User: The target is a DUF4189 domain-containing protein from Gammaproteobacteria.

Target sequence: MQCLPDDPQYNQSAPPRPTGEWIKTWGAIAGSNATGESGAVVGKFSESEAREAALRLCAEGAAKDCKVNLVYRNQCAAVVSSKTDSFFQGAESEEIALDLAMTNCEKLGSPCSVIYSACTDPVFRKY

Starting minibinder: NKVKRLLRKLKKLMKKKSRKEVMSIFRKMLKKLSQKEKEEFWEEFNEFMREFGVTIGMHSPKQIDVLFEIGLEILLEKIEKKKQ

Modelled complex:
């Protein structure tokens, strides 16, 4: 028994359907001025989720006065601090956020250092 | 809404006046606001900055005037680059 010739109509007639989508995510940074404790998160699916998660991390210790210092979405953030002040900068890239935060911190005349930087990268969510 | 009207006024000034004039007028606008009004205006102002791909967080309410000036300098720089 011999195979029939290949049917030219039996092929991929359409491109594959998308199997998921990229979801922009939220980040937040919380801190305590009284204790210096902090919490930072990325990869959250809403502003409120990011805020709540950062506050929970900040409050894990003794802090009673945790507050959200920055919330950001689909971008990067940096924290630069002097002895007396912290600067929280969100921007399109980590490099831009760091440069802006450092430049502005140093304008106040005190030595500054980088404390934190991160990005809220999109995550792929399958259907 | 008072703070949205202030932001619209600022946007018009940024298109018509020099950097120095905008900064001077903005400082006068801020001096007329209470701390609570500044904090409300900050939320609108920071949201406007996000249209240019930046945001600024607040360490302490005491910083708010410094943060406004930093934010306006960033906005003026970005608007100048868009015109070029």
């Amino acid at each position: 028994m011999q195979c029939l010739p290949d049917d030219p109509q039996y092929n991929q007639s359409a491109p594959p359907r998308p199997t998921g989508e990229w979801i922009k995510t939220w980040g937040a940074i919380a801190g305590s001025n009284a204790t210096g404790e902090s919490g930072a998160v990325v990869g959250k699916f809403s502003e409120s989720e990011a805020r709540e998660a950062a506050l929970r991390l900040c409050a894990e210790g003794a802090a009673k006065d945790c507050k959200v210092n920055l919330v950001y979405r689909n971008q990067c953030a940096a924290v630069v601090s002097s002895k007396t002040d912290s600067f929280f900068q969100g921007a399109e890239s980590e490099e831009i956020a760091l440069d802006l935060a450092m430049t502005n911190c140093e304008k106040l005349g005190s030595p500054c250092s980088v404390i934190y930087s991160a990005c809220t990268d999109p995550v792929f969510r399958k259907y | 809404n008072k703070v949205k009207r202030l932001l619209r006024k600022l946007k018009k000034l940024m298109k018509k006046k020099s950097r120095k004039e905008v900064m001077s007028i903005f400082r006068k606008m801020l001096k007329k606001l209470s701390q609570k009004e500044k904090e409300e205006f900050w939320e609108e102002f920071n949201e406007f900055m996000r249209e240019f791909g930046v945001t600024i967080g607040m360490h302490s309410p005491k910083q708010i005037d410094v943060l406004f000036e930093i934010g306006l300098e960033i906005l003026l720089e970005k608007i100048e680059k868009k015109k070029q």

All structures and binding effects here are computed, not measured.

The binder's His59 hydrogen-bonds to target Asn33, Lys67 and Ser86 and rests against Asp85 and Phe88. Could glutamine in its place give a tighter predicted hold?

Reply: Yes, a far tighter one, and this design becomes the reference. Gln59 keeps the backbone bonds to target Asn33 and Lys67 and the side-chain bond to Ser86, but leaves Phe88 and loses the side-chain bond to Asn33. A flexible polar side chain may fit here more easily than a ring.

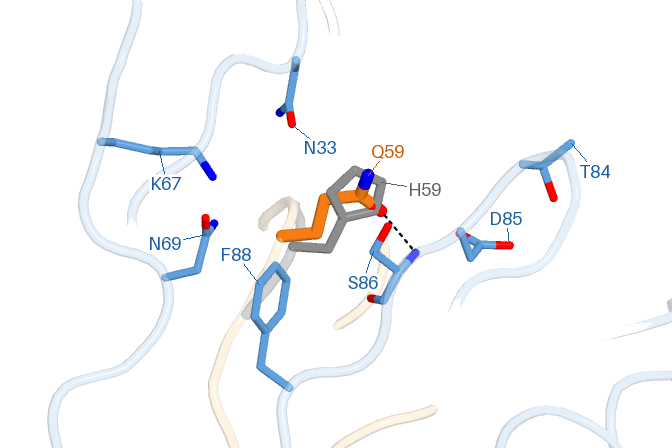
Glutamine (orange) in place of His59 (gray), with target residues in blue, including Asn33, Ser86 and Phe88. These views use one predicted model apiece and draw its polar contacts as dashes; a bond that most other predictions lack is treated as absent in the text.

User: Binder Val54 touches target Ala91, and binder Gln63 bonds to the backbone of target Ser86. Is a design with aspartate in place of Val54 and leucine in place of Gln63 a poorer predicted binder?

Reply: Yes, far poorer, and no reliable bound arrangement emerges. A charge beside the target's nonpolar Ala91 could be costly, as could losing the glutamine's hydrogen bond, but the effects cannot be separated.

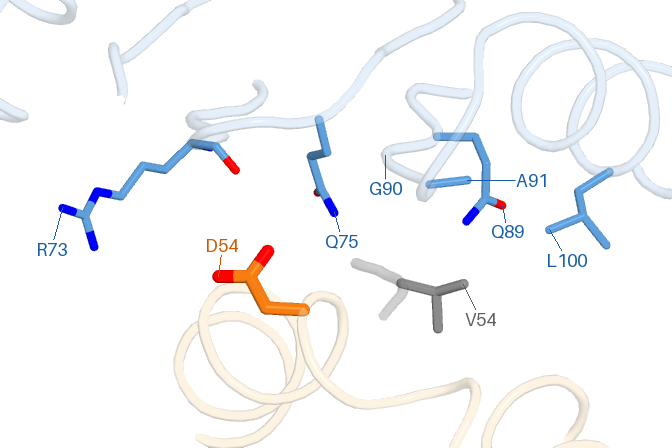
Aspartate in place of Val54, overlaid on the reference pose near target Gln89, Ala91 and Leu100.

User: Binder Met58 bonds to target Asn69 through its backbone. Is modelled binding tighter or looser with isoleucine there?

Reply: Neither, really, so the reference stands. Ile58 makes the same bonds, although binder Val54 slips off target Ala91. One sizeable hydrophobic side chain seems able to stand in for another here.

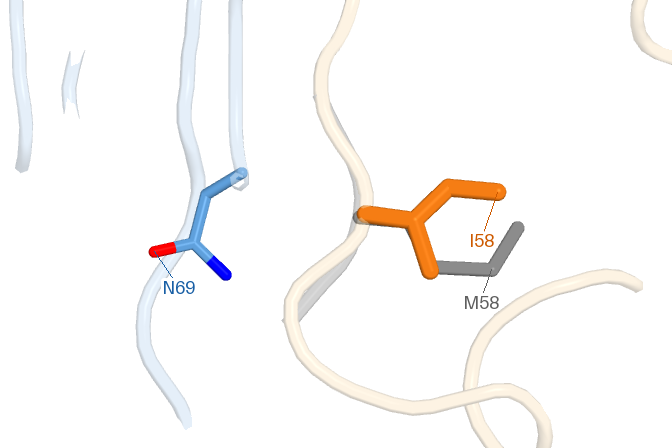
Isoleucine in place of Met58, beside target Asn69.

User: Binder Thr55 lies against target Gly90, and its backbone bonds to Gln89 and Gly90. With tryptophan in its place, is the design predicted to bind less well?

Reply: Yes, less well. The ring reaches target Trp26, Val71, Tyr72, Arg73 and Gln75, but the Gln89 bond goes, and binder Val54, Leu67 and Ile74 lose their hydrophobic contacts. Making room for so much bulk probably disturbs the rest of the interface.

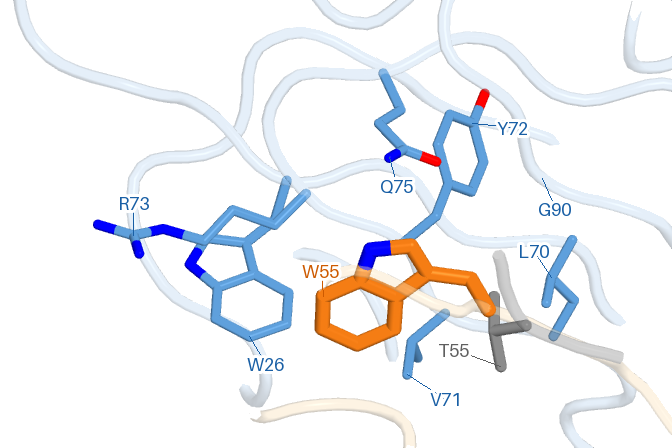
Tryptophan in place of Thr55, near target Trp26, Tyr72, Arg73 and Gly90.

User: Binder Gln59 and Gln63 both bond to the backbone of target Ser86. Is weaker binding expected with asparagine in place of Gln59 and glutamate in place of Gln63?

Reply: Yes, much weaker binding is predicted. Asn59 remains well hydrogen-bonded, while Glu63 trades target Ser86 for Leu108, and contacts along binder residues 53 to 55 rearrange. The shorter asparagine may tug the loop, and glutamate cannot donate a hydrogen bond as glutamine does. Either mutation could be responsible.

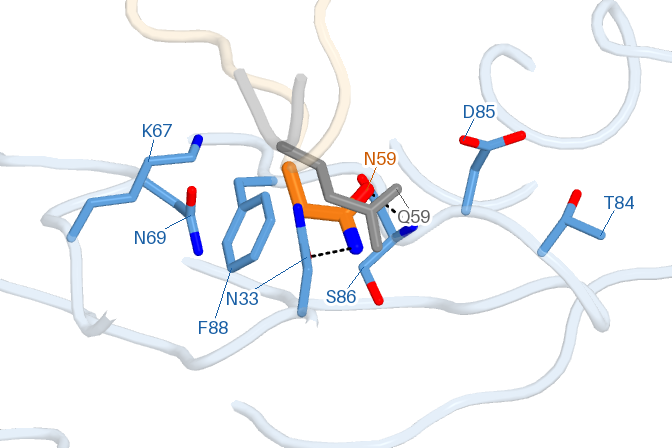
Asparagine in place of Gln59, near target Asn33, Asp85 and Ser86.

User: Binder Gly57 and Met58 pair backbone to backbone with target Phe88 and Asn69, respectively. Is predicted binding worse with methionine in place of Gly57 and serine in place of Met58?

Reply: Yes, far worse, and the binder sits differently. Met57 pairs with target Ser86 and presses against Asn33 and Phe88, while Ser58 bonds to target Asp85. The original arrangement may lack room for methionine at 57, though this design isolates neither mutation.

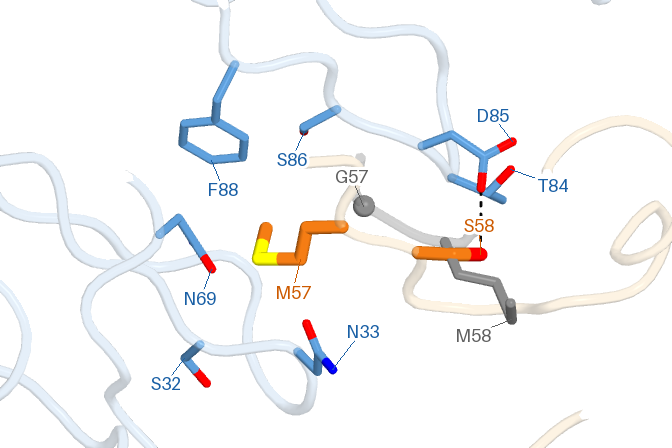
Methionine and serine in place of Gly57 and Met58, with the old binder overlaid on the new pose near target Asn33, Asp85 and Phe88.

User: Binder Ser60 only grazes target Asn33 and Lys67, while binder Leu67 leans on target Phe87. Could asparagine in place of Ser60 and lysine in place of Leu67 tighten the modelled hold?

Reply: No, it comes out much looser. The binder's new Lys67 still meets target Phe87 and adds a salt bridge to Asp85, which binder Asn60 just brushes. However, binder Gln59 stops nestling against target Asp85 and Ser86, so the new charge pair may not repay a disturbed loop.

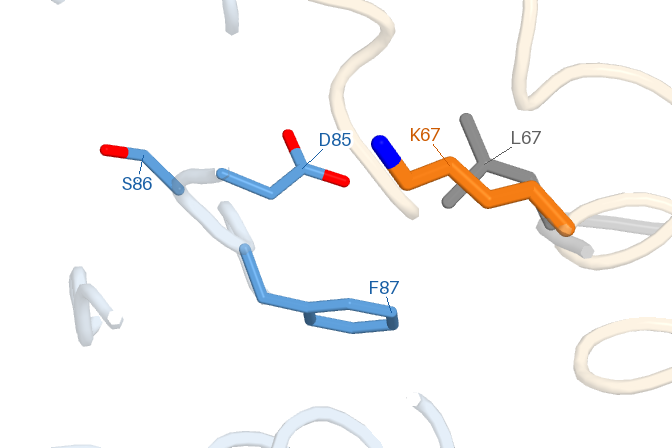
Lysine in place of Leu67, near target Asp85, Ser86 and Phe87.

User: Binder Glu73 forms a salt bridge with target Lys107. Does glutamine in its place make a poorer predicted binder?

Reply: Yes, a far poorer one, with no dependable placement on the target. Glutamine is similar in size but neutral, which suggests that the negative charge helps position this helix.

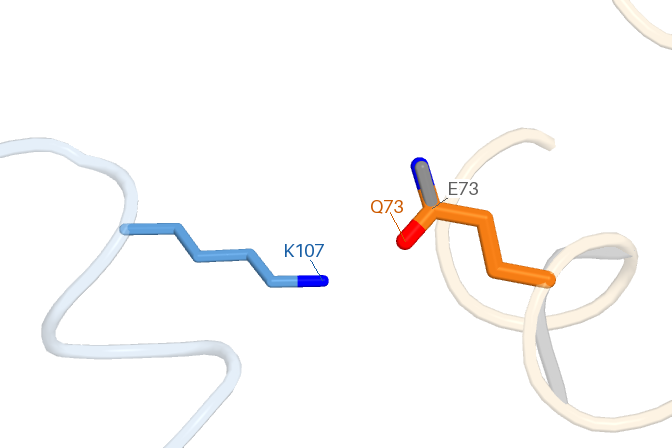
Glutamine in place of Glu73, overlaid on the reference pose beside target Lys107.

User: Binder Gln59 sits against target Asp85 and Ser86, bonding to the latter's backbone. Is a design with leucine there expected to bind less well?

Reply: Yes, much less well. Leu59 keeps its backbone bonds and touches target Phe88, but cannot make the side-chain bond to Ser86. Histidine also touches Phe88 and trails glutamine, so the site may prefer a hydrogen-bonding side chain that stays clear of that ring.

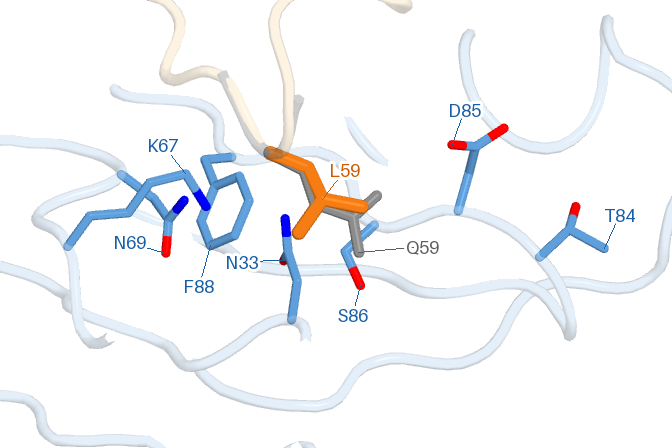
Leucine in place of Gln59, near target Asp85, Ser86 and Phe88.

User: Binder Val54 contacts target Ala91, and binder Thr55 bonds to target Gln89 and Gly90. Is weaker binding expected with leucine in place of Val54 and serine in place of Thr55?

Reply: No, better binding is predicted, and this becomes the reference. Leu54 stays on target Ala91, while Ser55 keeps the backbone bonds and adds a bond to target Gln75. Elsewhere, binder Glu43 gains a salt bridge with target Arg51, and binder Gln63 switches to target Asp85. Fuller packing, the serine's bond or both may explain the gain.

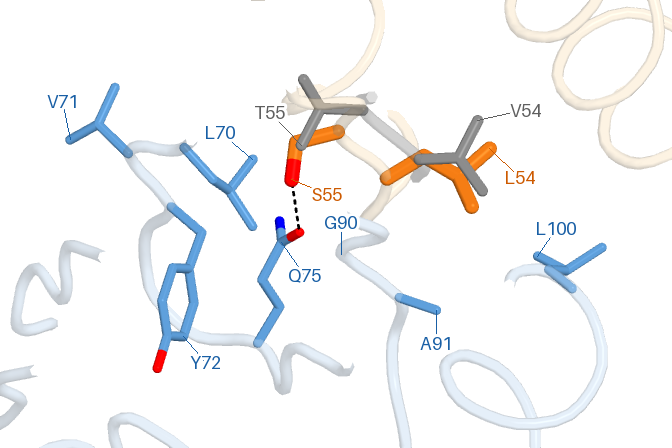
Leucine and serine in place of Val54 and Thr55, near target Gln75, Gly90 and Ala91.

User: Binder Gly57 pairs with the backbone of target Phe88. Is computed binding worse with alanine there?

Reply: Yes, far worse. Ala57 touches target Asn69 and Phe88, but the backbone bond disappears and the binder shifts. Even a methyl group seems too much, whether because space is tight or because the loop needs glycine's freedom to bend.

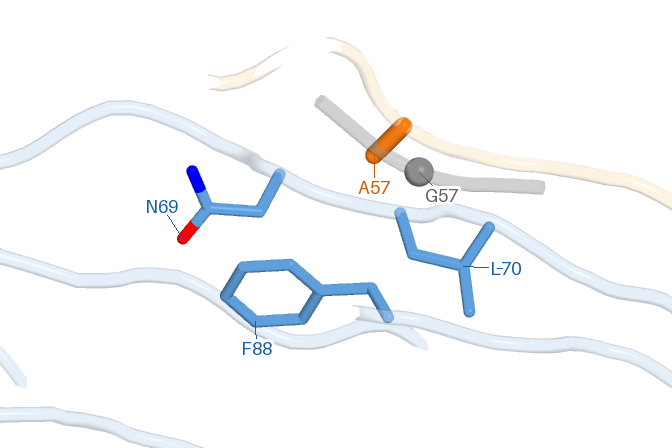
Alanine in place of Gly57, near target Asn69, Leu70 and Phe88.

User: Binder Arg50 lies on target Trp26, and binder Ile56 on target Phe87. Could histidine in place of Arg50 and tyrosine in place of Ile56 give a tighter predicted hold?

Reply: No, a far looser one. His50 finds no lasting contact, and Tyr56 leaves target Phe87 to bond with Gln89. Salt bridges to target Arg51 and Glu92 also vanish. Losing contact with both aromatic rings plausibly hurts, though each mutation's share is unknown.

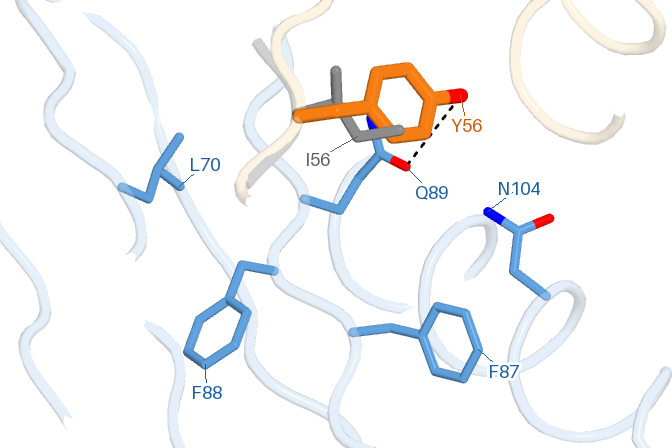
Tyrosine in place of Ile56, near target Phe87 and Gln89.

User: Binder Gly53 pairs with the backbone of target Glu92. Tighter or looser predicted binding with serine in its place?

Reply: Neither, really, so glycine stays. Ser53 preserves the bond and also rests against target Glu92. This position apparently has room for a small side chain.

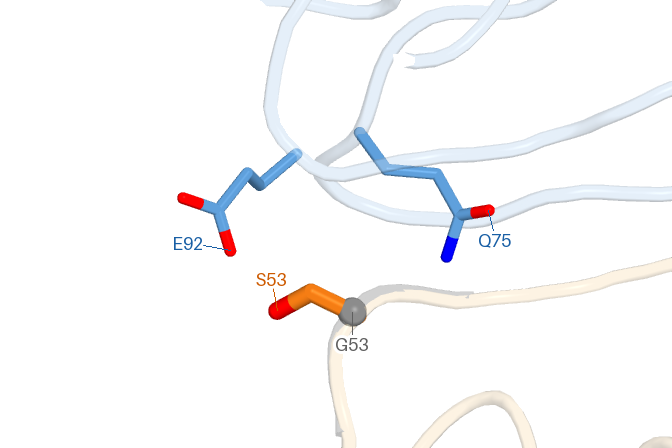
Serine in place of Gly53, near target Gln75 and Glu92.

User: Binder Leu54 touches target Ala91, and binder Ile74 touches target Leu100. Do glutamate in place of Leu54 and valine in place of Ile74 make a poorer modelled binder?

Reply: Yes, far poorer, with no trustworthy bound structure. This echoes the design with aspartate at 54 and suggests that the nonpolar patch disfavors acids. Both designs carry another mutation, however, and the shorter valine may fall short of target Leu100.

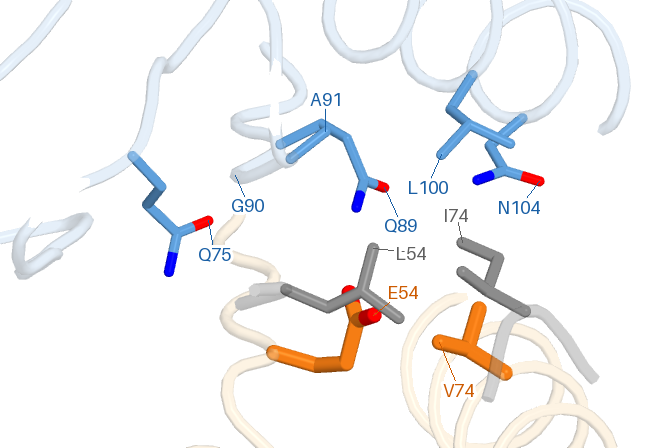
Glutamate and valine in place of Leu54 and Ile74, near target Ala91 and Leu100.

User: Binder Glu43 pairs with target Arg51 but sits near the like-charged Glu47, and binder Ile70 touches target Phe87 and Asn104. With isoleucine in place of Glu43 and lysine in place of Ile70, is the design predicted to bind less well?

Reply: No, about as well, and the reference is unchanged. Ile43 makes no stable contact, and Lys70 retains only target Asn104. Relief of repulsion may offset the lost salt bridge, while lysine's long carbon chain may partly replace isoleucine.

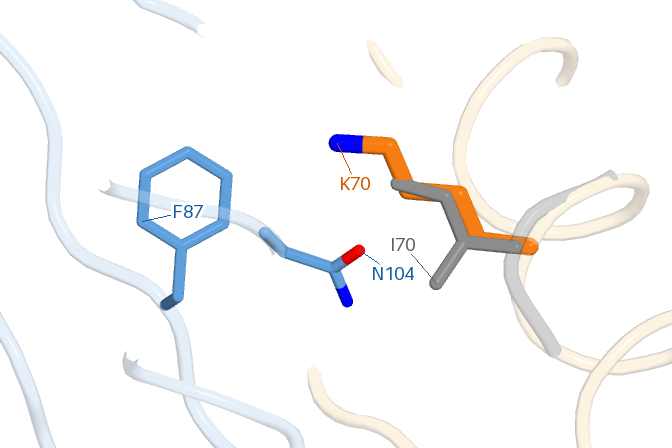
Lysine in place of Ile70, near target Phe87 and Asn104.

User: Binder Met58 holds target Asn69 through its backbone. Is weaker binding expected with serine there as the only mutation?

Reply: Yes, weaker binding is predicted. Ser58 keeps those bonds, so the contacts do not explain the drop. Since isoleucine is tolerated, a larger hydrophobic side chain may help support the loop's shape.

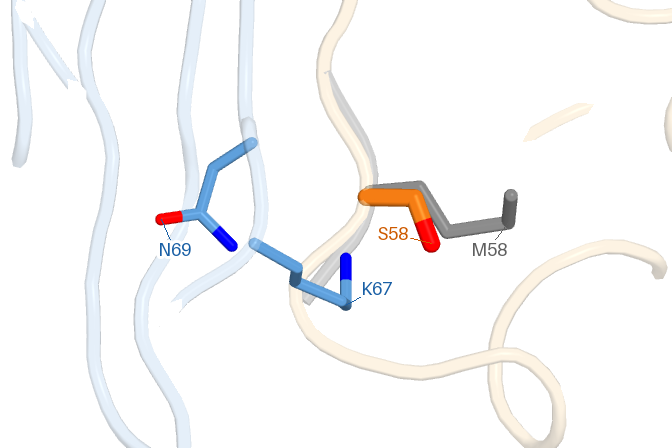
Serine in place of Met58, near target Lys67 and Asn69.

User: Binder Leu67 reaches from a helix to target Phe87. Is predicted binding worse with proline in its place?

Reply: Yes, far worse. Pro67 has no persistent contact, and binder Gly53, Met58 and Gln59 lose backbone bonding to the target. Proline probably distorts the helix and unsettles the neighboring loop.

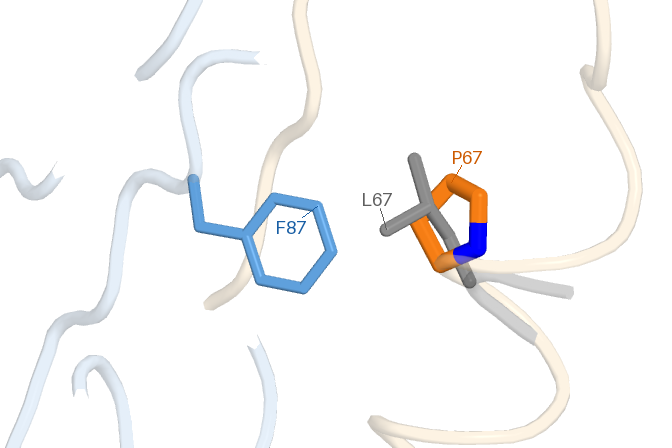
Proline in place of Leu67, beside target Phe87.

User: Which design comes out best, and what does this target want from a binder?

Reply: The best carries glutamine in place of His59, leucine in place of Val54 and serine in place of Thr55. It is predicted to bind far better than the start, with a confidently modelled interface.

Final sequence: NKVKRLLRKLKKLMKKKSRKEVMSIFRKMLKKLSQKEKEEFWEEFNEFMREFGLSIGMQSPKQIDVLFEIGLEILLEKIEKKKQ

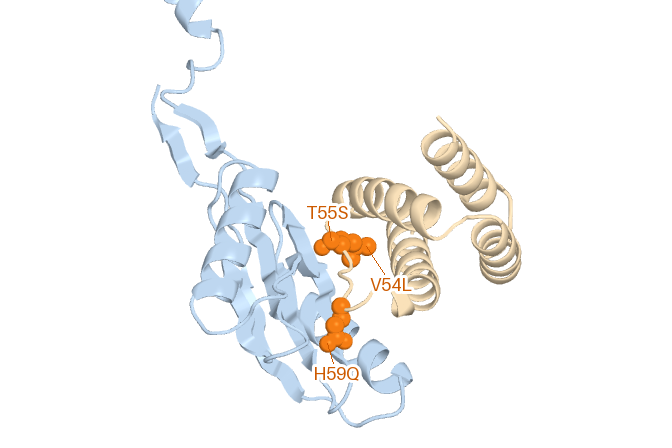
The final complex, with the target pale blue, the binder pale orange and the mutated side chains as orange spheres.

The predictions favor a binder loop, residues 53 to 59, whose backbone bonds to target Asn69, Phe88, Gly90 and Glu92. The clearest side-chain preferences are glycine at 57 and glutamine at 59. Leucine at 54 and serine at 55 are favored as a pair, with methionine or isoleucine at 58, while Ile56 covers target Phe87.

On the following helix, the favored design sets Leu67 against target Phe87 and Ile74 against target Leu100, and keeps a polar Gln63 and a negative Glu73. Binder positions 43, 53 and 70 appear more forgiving.

The predictions argue against any side chain at 57, great bulk at 55, serine at 58, leucine at 59, proline at 67 and neutralizing 73. Less certainly, they disfavor acids at 54. Added contacts do not appear to pay when they cost the loop its backbone pairing with the target.